User: What surface of the target does this nanobody cover?

The target, a bacterial YcfA family protein: MLQPLTLVVAKTFSGKEVVKILCRDFGFFVVSQKGSHVKLRKIVGRRTLTTVVPLHKELARGTIFGILELAEISEEDFKKFR

The starting nanobody: QVQLVESGGGSVQAGGSLRLSCAASGYTSDIQYVGWFRQAPGKEREGVAALLIIVDLPYYADSVKGRFTVSLDNAKNTVYLQMNSLKPEDTALYYCAASRNIHRRQLSPGGYEYWGQGTQVTVSA

Backbone model:
């Protein structure tokens, strides 16, 4: 049953939840914070992945998509975690 | 400028428990990571546990997983390390460390800017 819960799941992600998932489950670490924006980095071999997460209480779906695109994480894989 | 003061060290028998405290003062609002490190005689300083403060995310060395718990009391600006089921190989000088950001792994000492003086933990057989 992989019916999309996209409406519910997309509306429940806060910036802090995204930061926690990226750091806990995808190996990112916090490299800086400027105001309400947190820069995350992950080292993969000789490559460095960088994404920026706004700490808003609710992130728009397009914002989450942009964060994950830079993190090179599929929405499907991301949504396996809470 | 951040100051870190560890406390709670002491001597216990194997199987016992201790709780270490790390009280932070000064300009702490930018601190993102707090870590616990230890150094036994003749060994290099090693990471034990760390906490990513903004999301309350802990990290543990494999040697302490399931036995140690790191936590934060925001009201007291204090980080704790609860150490259960202690073993003689846990004997070391334990340090609290903090950083505004890191460019290395969370349990790497090189990523940390501020350090406490250390508190001794001795576990007898």
């Amino acid at each position: 049953m992989l019916q999309p819960l996209t409406l519910v799941v997309a509306k429940t992600f806060s910036g802090k939840e995204v930061v926690k998932i990226l750091c806990r489950d995808f190996g990112f670490f916090v490299v800086s914070q400027k105001g309400s924006h947190v820069k995350l980095r992950k080292i993969v071999g000789r490559r460095t992945l960088t994404t920026v997460v706004p700490l808003h209480k609710e992130l728009a779906r397009g914002t989450i998509f942009g964060i994950l695109e830079l993190a090179e994480i599929s929405e499907e894989d991301f949504k396996k975690f809470r | 400028q951040v100051q870190l003061v560890e406390s709670g060290g002491g001597s216990v028998q194997a199987g016992g428990s201790l709780r270490l405290s790390c009280a932070a003062s000064g300009y702490t609002s930018d601190i993102q990571y707090v870590g616990w490190f230890r150094q036994a005689p003749g060994k290099e300083r090693e990471g034990v546990a760390a906490l990513l403060i903004i999301v309350d995310l802990p990290y543990y060395a494999d040697s302490v997983k399931g036995r140690f718990t790191v936590s934060l009391d925001n009201a007291k600006n204090t980080v704790y390390l609860q150490m259960n089921s202690l073993k003689p190989e846990d004997t070391a000088l334990y340090y609290c460390a903090a950083s505004r950001n890191i460019h290395r792994r969370q349990l790497s000492p090189g990523g940390y800017e501020y350090w406490g003086q250390g508190t001794q933990v001795t576990v007898s057989a």

Reply: It covers a helix and the neighboring strands. On the helix, binder Val55 packs against target Lys16, Val19 and Lys20, and binder Leu57 against Lys20, Cys23 and Arg24. Binder Leu52, also in CDR2, bridges target Cys23 and Val30, while CDR1 and CDR3 meet the strand from Val30 to Gln33. Numbering is sequential along each chain, not by an antibody scheme. Every structure and binding effect here is computed, not measured.

User: Each round mutates the baseline, the best design so far. What does I54W/V55E/L57Y/Y59E do?

Reply: The calculation strongly disfavors it, and finds no reliable placement for the nanobody. Glutamate might seem suited to the target's lysines, but binder Val55 packs against them and hydrophobic Val19. Losing that fit may matter, though the mutations cannot be separated.

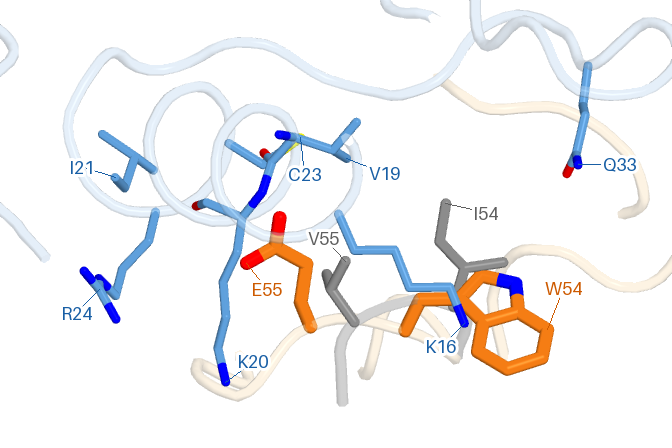
V55E and I54W overlaid on the earlier pose near target Lys16, Val19 and Lys20, with old side chains gray, new ones orange and target residues blue. Each close-up shows one of several predicted models, with close polar atoms joined by dashes; only those that persist from model to model count as bonds in the text.

User: And Y33D/L52Y/L57W/R104F?

Reply: Predicted binding is far weaker, with no dependable pose. Larger rings replacing both binder leucines may crowd the helix, while Y33D removes a ring that lies against target Val30.

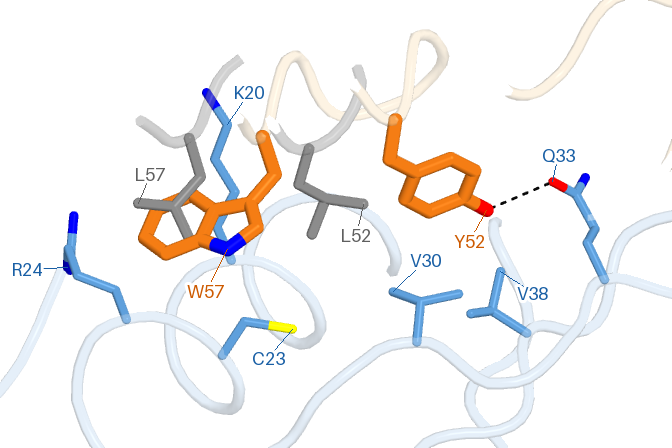
L57W and L52Y near target Lys20, Cys23, Arg24 and Val30.

User: What about I102Y, in CDR3?

Reply: Predicted binding is stronger, and this becomes the baseline. The isoleucine only grazes the target strand. Tyrosine packs against Val30, Val31 and Ser32 and hydrogen-bonds to Gln33, suggesting that a broad ring with a polar tip suits this surface. Binder Gln32 and Tyr33 let go of target Val30. Meanwhile, binder Ile54 reaches target Leu55, and binder Asp56 gains a backbone hydrogen bond with target Lys20.

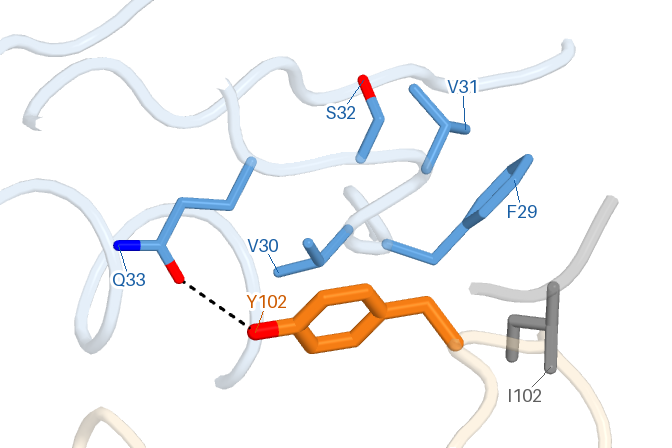
I102Y beside target Phe29 through Gln33.

User: How does Y33A/D56N/S99T/S108V fare?

Reply: It is heavily disfavored by the calculation. Of these binder positions, only Asp56 steadily contacts the target, and asparagine loses its hydrogen bond with Lys20. Binder Val55 and Leu57 also lose packing on the helix. Removing a negative charge beside lysine could contribute, but D56N is not isolated.

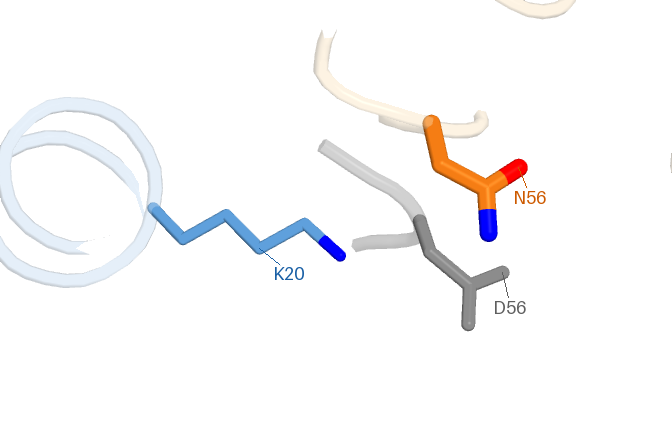
D56N beside target Lys20.

User: What happens with I54M/V55S/L57G/Y102F?

Reply: Modelled binding weakens greatly, and the pose is uncertain. Serine and glycine take hydrophobic bulk away from the target helix, while phenylalanine lacks tyrosine's hydrogen-bonding hydroxyl. Either loss could matter.

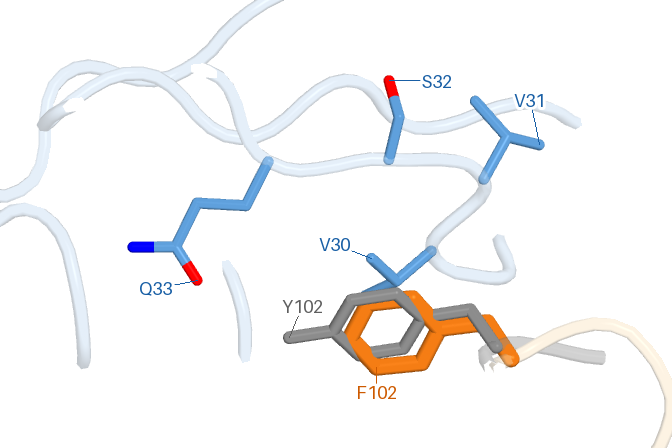
Y102F overlaid on the earlier pose beside target Val30 through Gln33.

User: And L52Y/L57I/Y102D/R104G?

Reply: The calculation strongly disfavors this set and settles on no convincing complex. Aspartate probably cannot cover the target's valines as binder Tyr102 does, and glycine removes the side chain resting on target Phe29. The CDR2 mutations may contribute too.

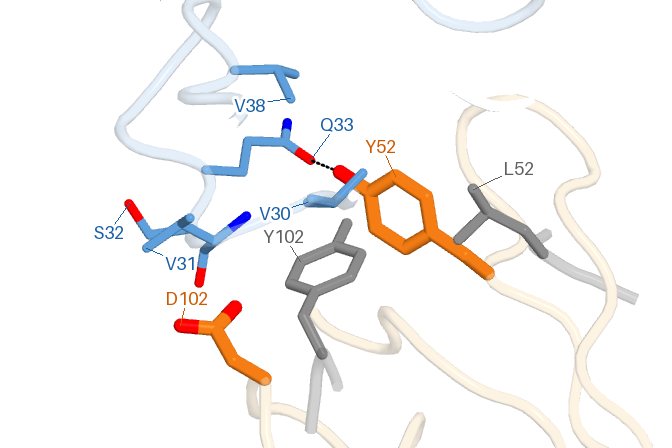
Y102D and L52Y near target Val30 through Gln33 and Val38.

User: What does G110A do?

Reply: Predicted binding is essentially unchanged, so the baseline stays. Neither residue at this CDR3 position makes lasting target contact, and the added methyl group seems tolerated.

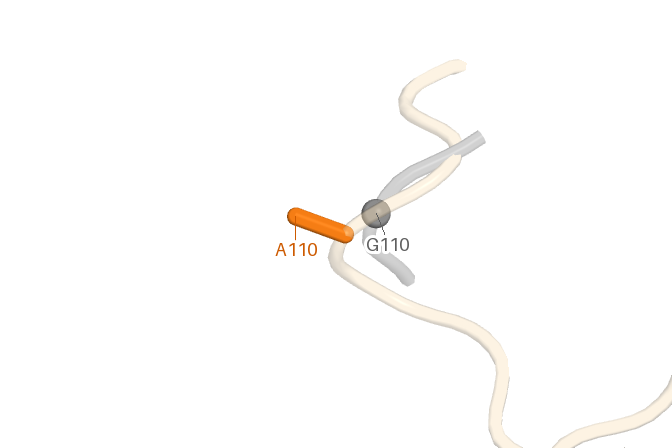
G110A, with no target residue close enough to draw.

User: How about L52R/D56N/Y102L/R104E?

Reply: Expected binding is much weaker, and no trustworthy pose emerges. The binder gains positive charge and loses negative charge near a lysine-bearing helix, which may be unfavorable. It also gives up the side chains covering target Phe29 through Gln33.

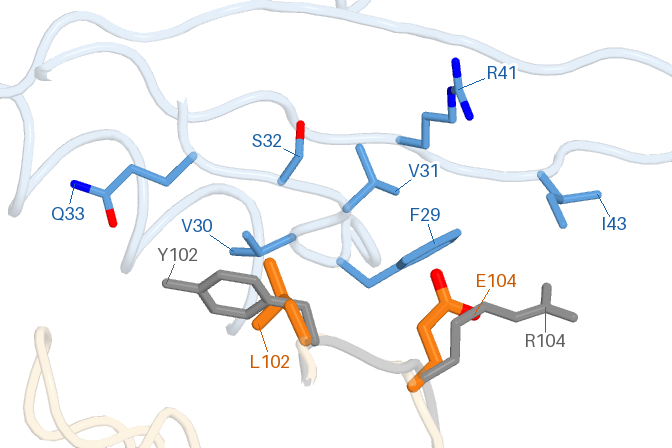
Y102L and R104E overlaid on the earlier pose near target Phe29 through Gln33, Arg41 and Ile43.

User: And I31L/Y33F/N101T/Q106P?

Reply: The calculation finds it about equal to the baseline, which stays. None of these binder positions holds the target before or after. Binder Arg104 picks up packing on target Ile43, without evident benefit.

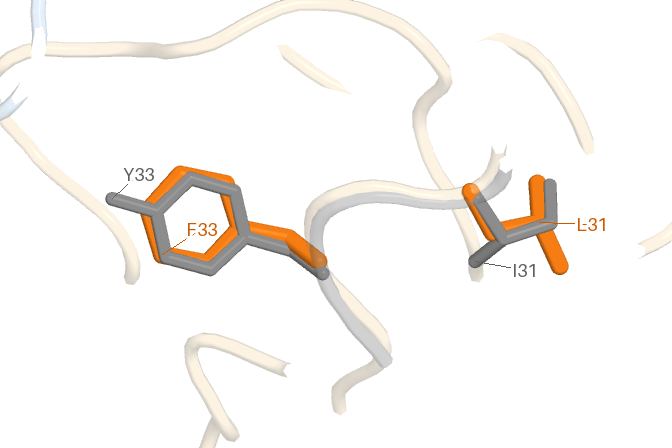
I31L and Y33F, with no target residue close enough to draw.

User: What comes of I54V/L57I/Y59H/R104L?

Reply: Predicted binding drops sharply, leaving no credible pose. Binder Ile54 and Leu57, which rest on target Leu55 and the helix, stay hydrophobic but change shape. That suggests hydrophobicity may not suffice, although the other mutations, including replacement of the arginine on target Phe29, could be responsible.

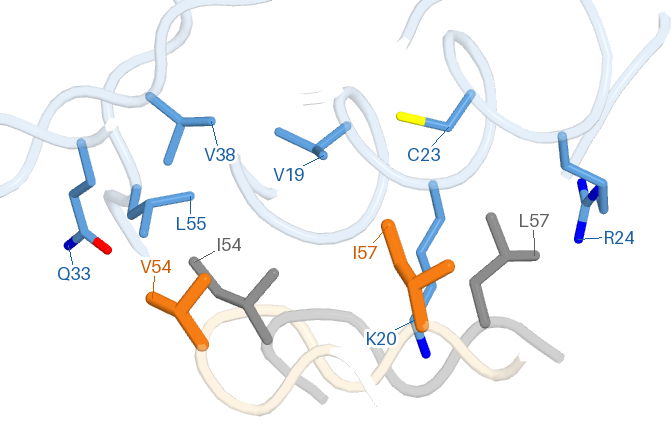
L57I and I54V near target Lys20, Cys23, Arg24, Val38 and Leu55.

User: What about D30S?

Reply: It is neither favored nor disfavored, and is not carried forward. This CDR1 position has no steady target contact with either side chain, so its charge appears dispensable.

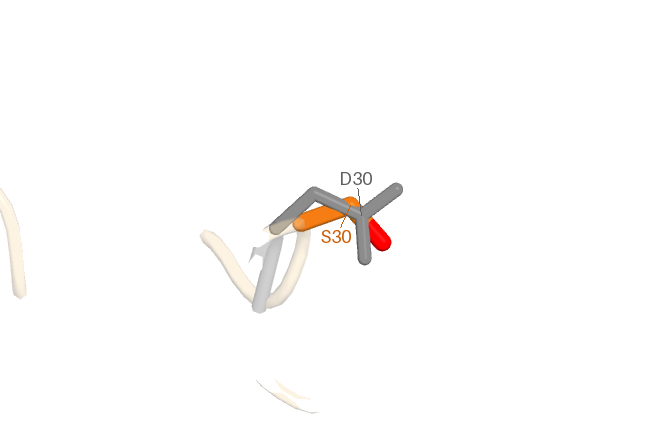
D30S, with no target residue close enough to draw.

User: And I54D?

Reply: Predicted binding is far weaker. Isoleucine packs against target Leu55, whereas aspartate forms a backbone hydrogen bond with target Lys16 and a hydrogen bond to Gln33. Binder Val55 shifts onto target Leu55 and loses its packing on Lys20, and binder Leu57 leaves Arg24. The new bonds apparently cannot repay placing a charge by a hydrophobic patch.

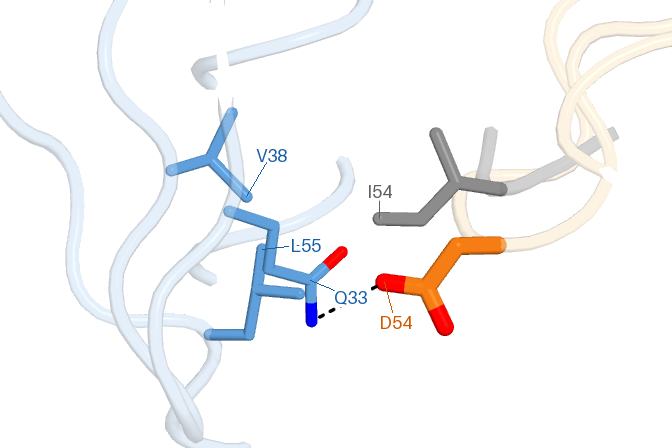
I54D near target Gln33, Val38 and Leu55.

User: How does L52V compare?

Reply: The calculation strongly disfavors it. Both side chains only brush target Val30, yet binder Val55 loses packing on Lys20, Leu57 on Arg24, and Tyr102 its hydrogen bond to Gln33. Binder Leu52 may therefore help position the residues that make the contacts.

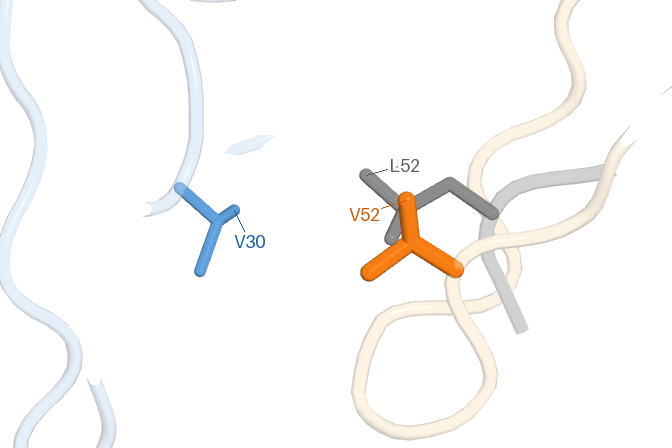
L52V beside target Val30.

User: What does Q32K/R105F/G110A/G111N give?

Reply: It is favored by the calculation and becomes the baseline, keeping I102Y. None of these binder positions steadily touches the target. Binder Arg104 gains packing on target Ile43, but that also happened earlier without benefit, so the contacts do not explain the result. G110A alone was neutral, and no single mutation can be credited.

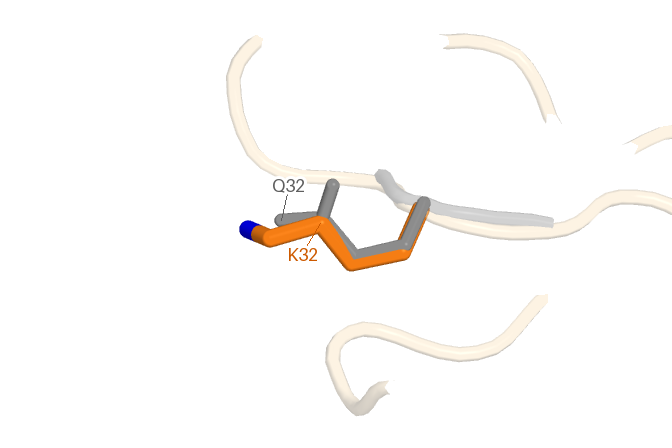
Q32K, with no target residue close enough to draw.

User: And Y33D/I53P/S99T/Q106R?

Reply: Modelled binding is weaker. Direct contacts hardly change, as binder Gln106 loses only a glancing touch on target Phe29. However, binder Val55 and Leu57 again lose packing on target Lys20 and Arg24. Proline might distort CDR2, though its effect is not isolated.

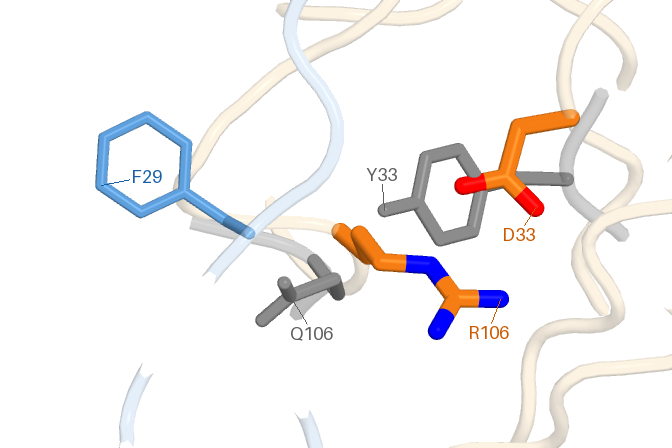
Q106R and Y33D, with target Phe29.

User: What about L52I?

Reply: It is heavily disfavored. Leucine lightly touches target Cys23 and Val30, and isoleucine only Val30. As with L52V, the binder loses packing on target Lys20 and Arg24. Both replacements branch next to the backbone, so leucine's particular shape probably matters for seating the loop.

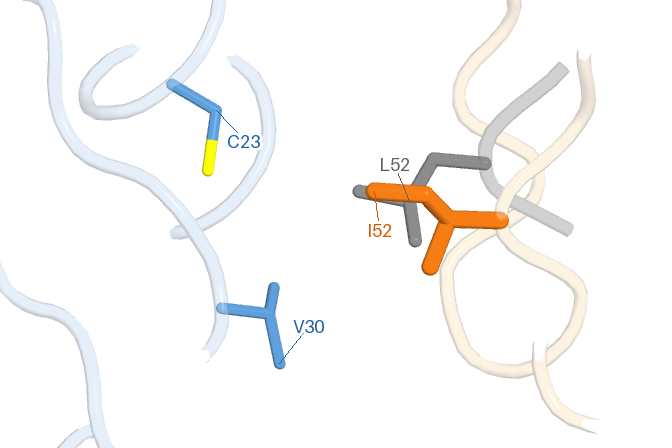
L52I near target Cys23 and Val30.

User: And L57I by itself?

Reply: Predicted binding weakens. Isoleucine keeps the packing on target Lys20 and Cys23 but not Arg24, and binder Asp56 loses its backbone hydrogen bond with Lys20. Leucine, branching farther out, seems to fit along the helix better.

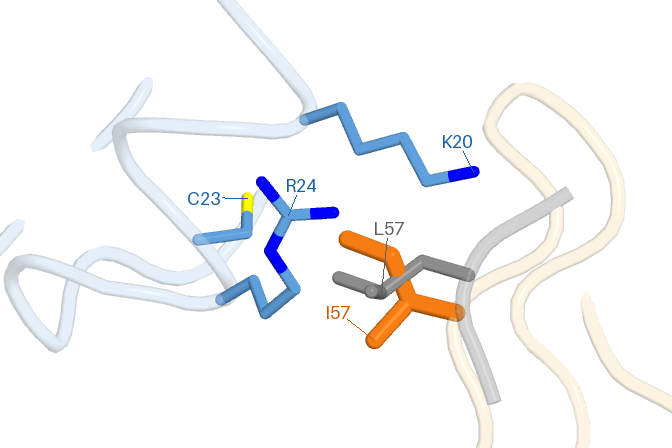
L57I against target Lys20, Cys23 and Arg24.

User: What does I54Q do?

Reply: The calculation disfavors it, so the baseline stays. Isoleucine here packs on target Val38, while glutamine packs on target Leu55 instead. A polar amide probably suits this hydrophobic patch poorly, though it costs less than aspartate did against the earlier baseline.

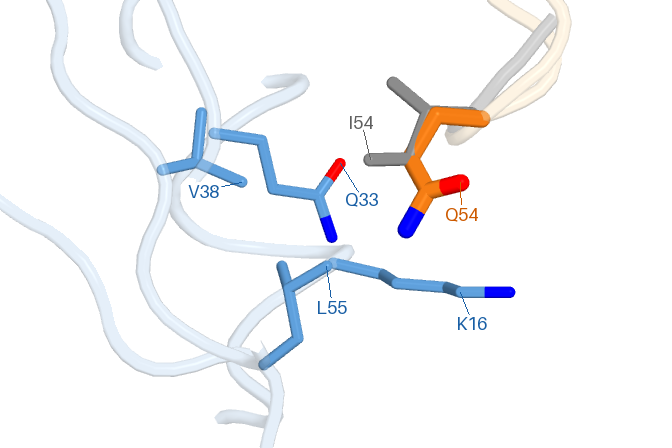
I54Q near target Lys16, Gln33, Val38 and Leu55.

User: Which design comes out best overall?

Reply: The one carrying Q32K/I102Y/R105F/G110A/G111N. Its predicted binding is far stronger than the starting design's, and its interface is modelled with confidence.

Its sequence: QVQLVESGGGSVQAGGSLRLSCAASGYTSDIKYVGWFRQAPGKEREGVAALLIIVDLPYYADSVKGRFTVSLDNAKNTVYLQMNSLKPEDTALYYCAASRNYHRFQLSPANYEYWGQGTQVTVSA

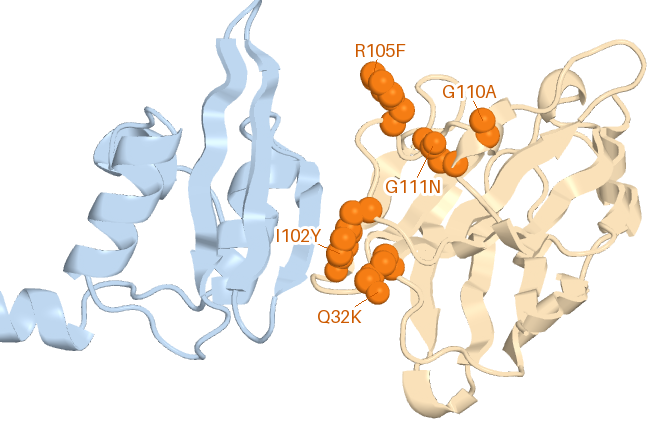
The whole final complex, with the target pale blue, the binder pale orange and side chains that differ from the start as orange spheres.

User: So what does this target want from a binder?

Reply: On the helix, the predictions favor closely fitted aliphatic side chains: binder Val55 against target Lys16, Val19 and Lys20, and binder Leu57 against Lys20, Cys23 and Arg24. Binder Asp56 adds a backbone hydrogen bond with Lys20, Ile54 covers target Val38, and Leu52 seems to support this loop.

On the strands, they favor a ring with a polar tip, binder Tyr102, lying across target Val30 to Ser32 and bonding to Gln33. The long side chain of binder Arg104 rests on target Phe29 and Ile43, though it is never varied alone.

The predictions argue against polar or charged side chains at binder position 54, isoleucine or valine at 52, and isoleucine at 57. Some CDR1 and CDR3 positions outside the interface have room to vary, but changes that loosen the packing on target Lys20 and Arg24 are consistently disfavored.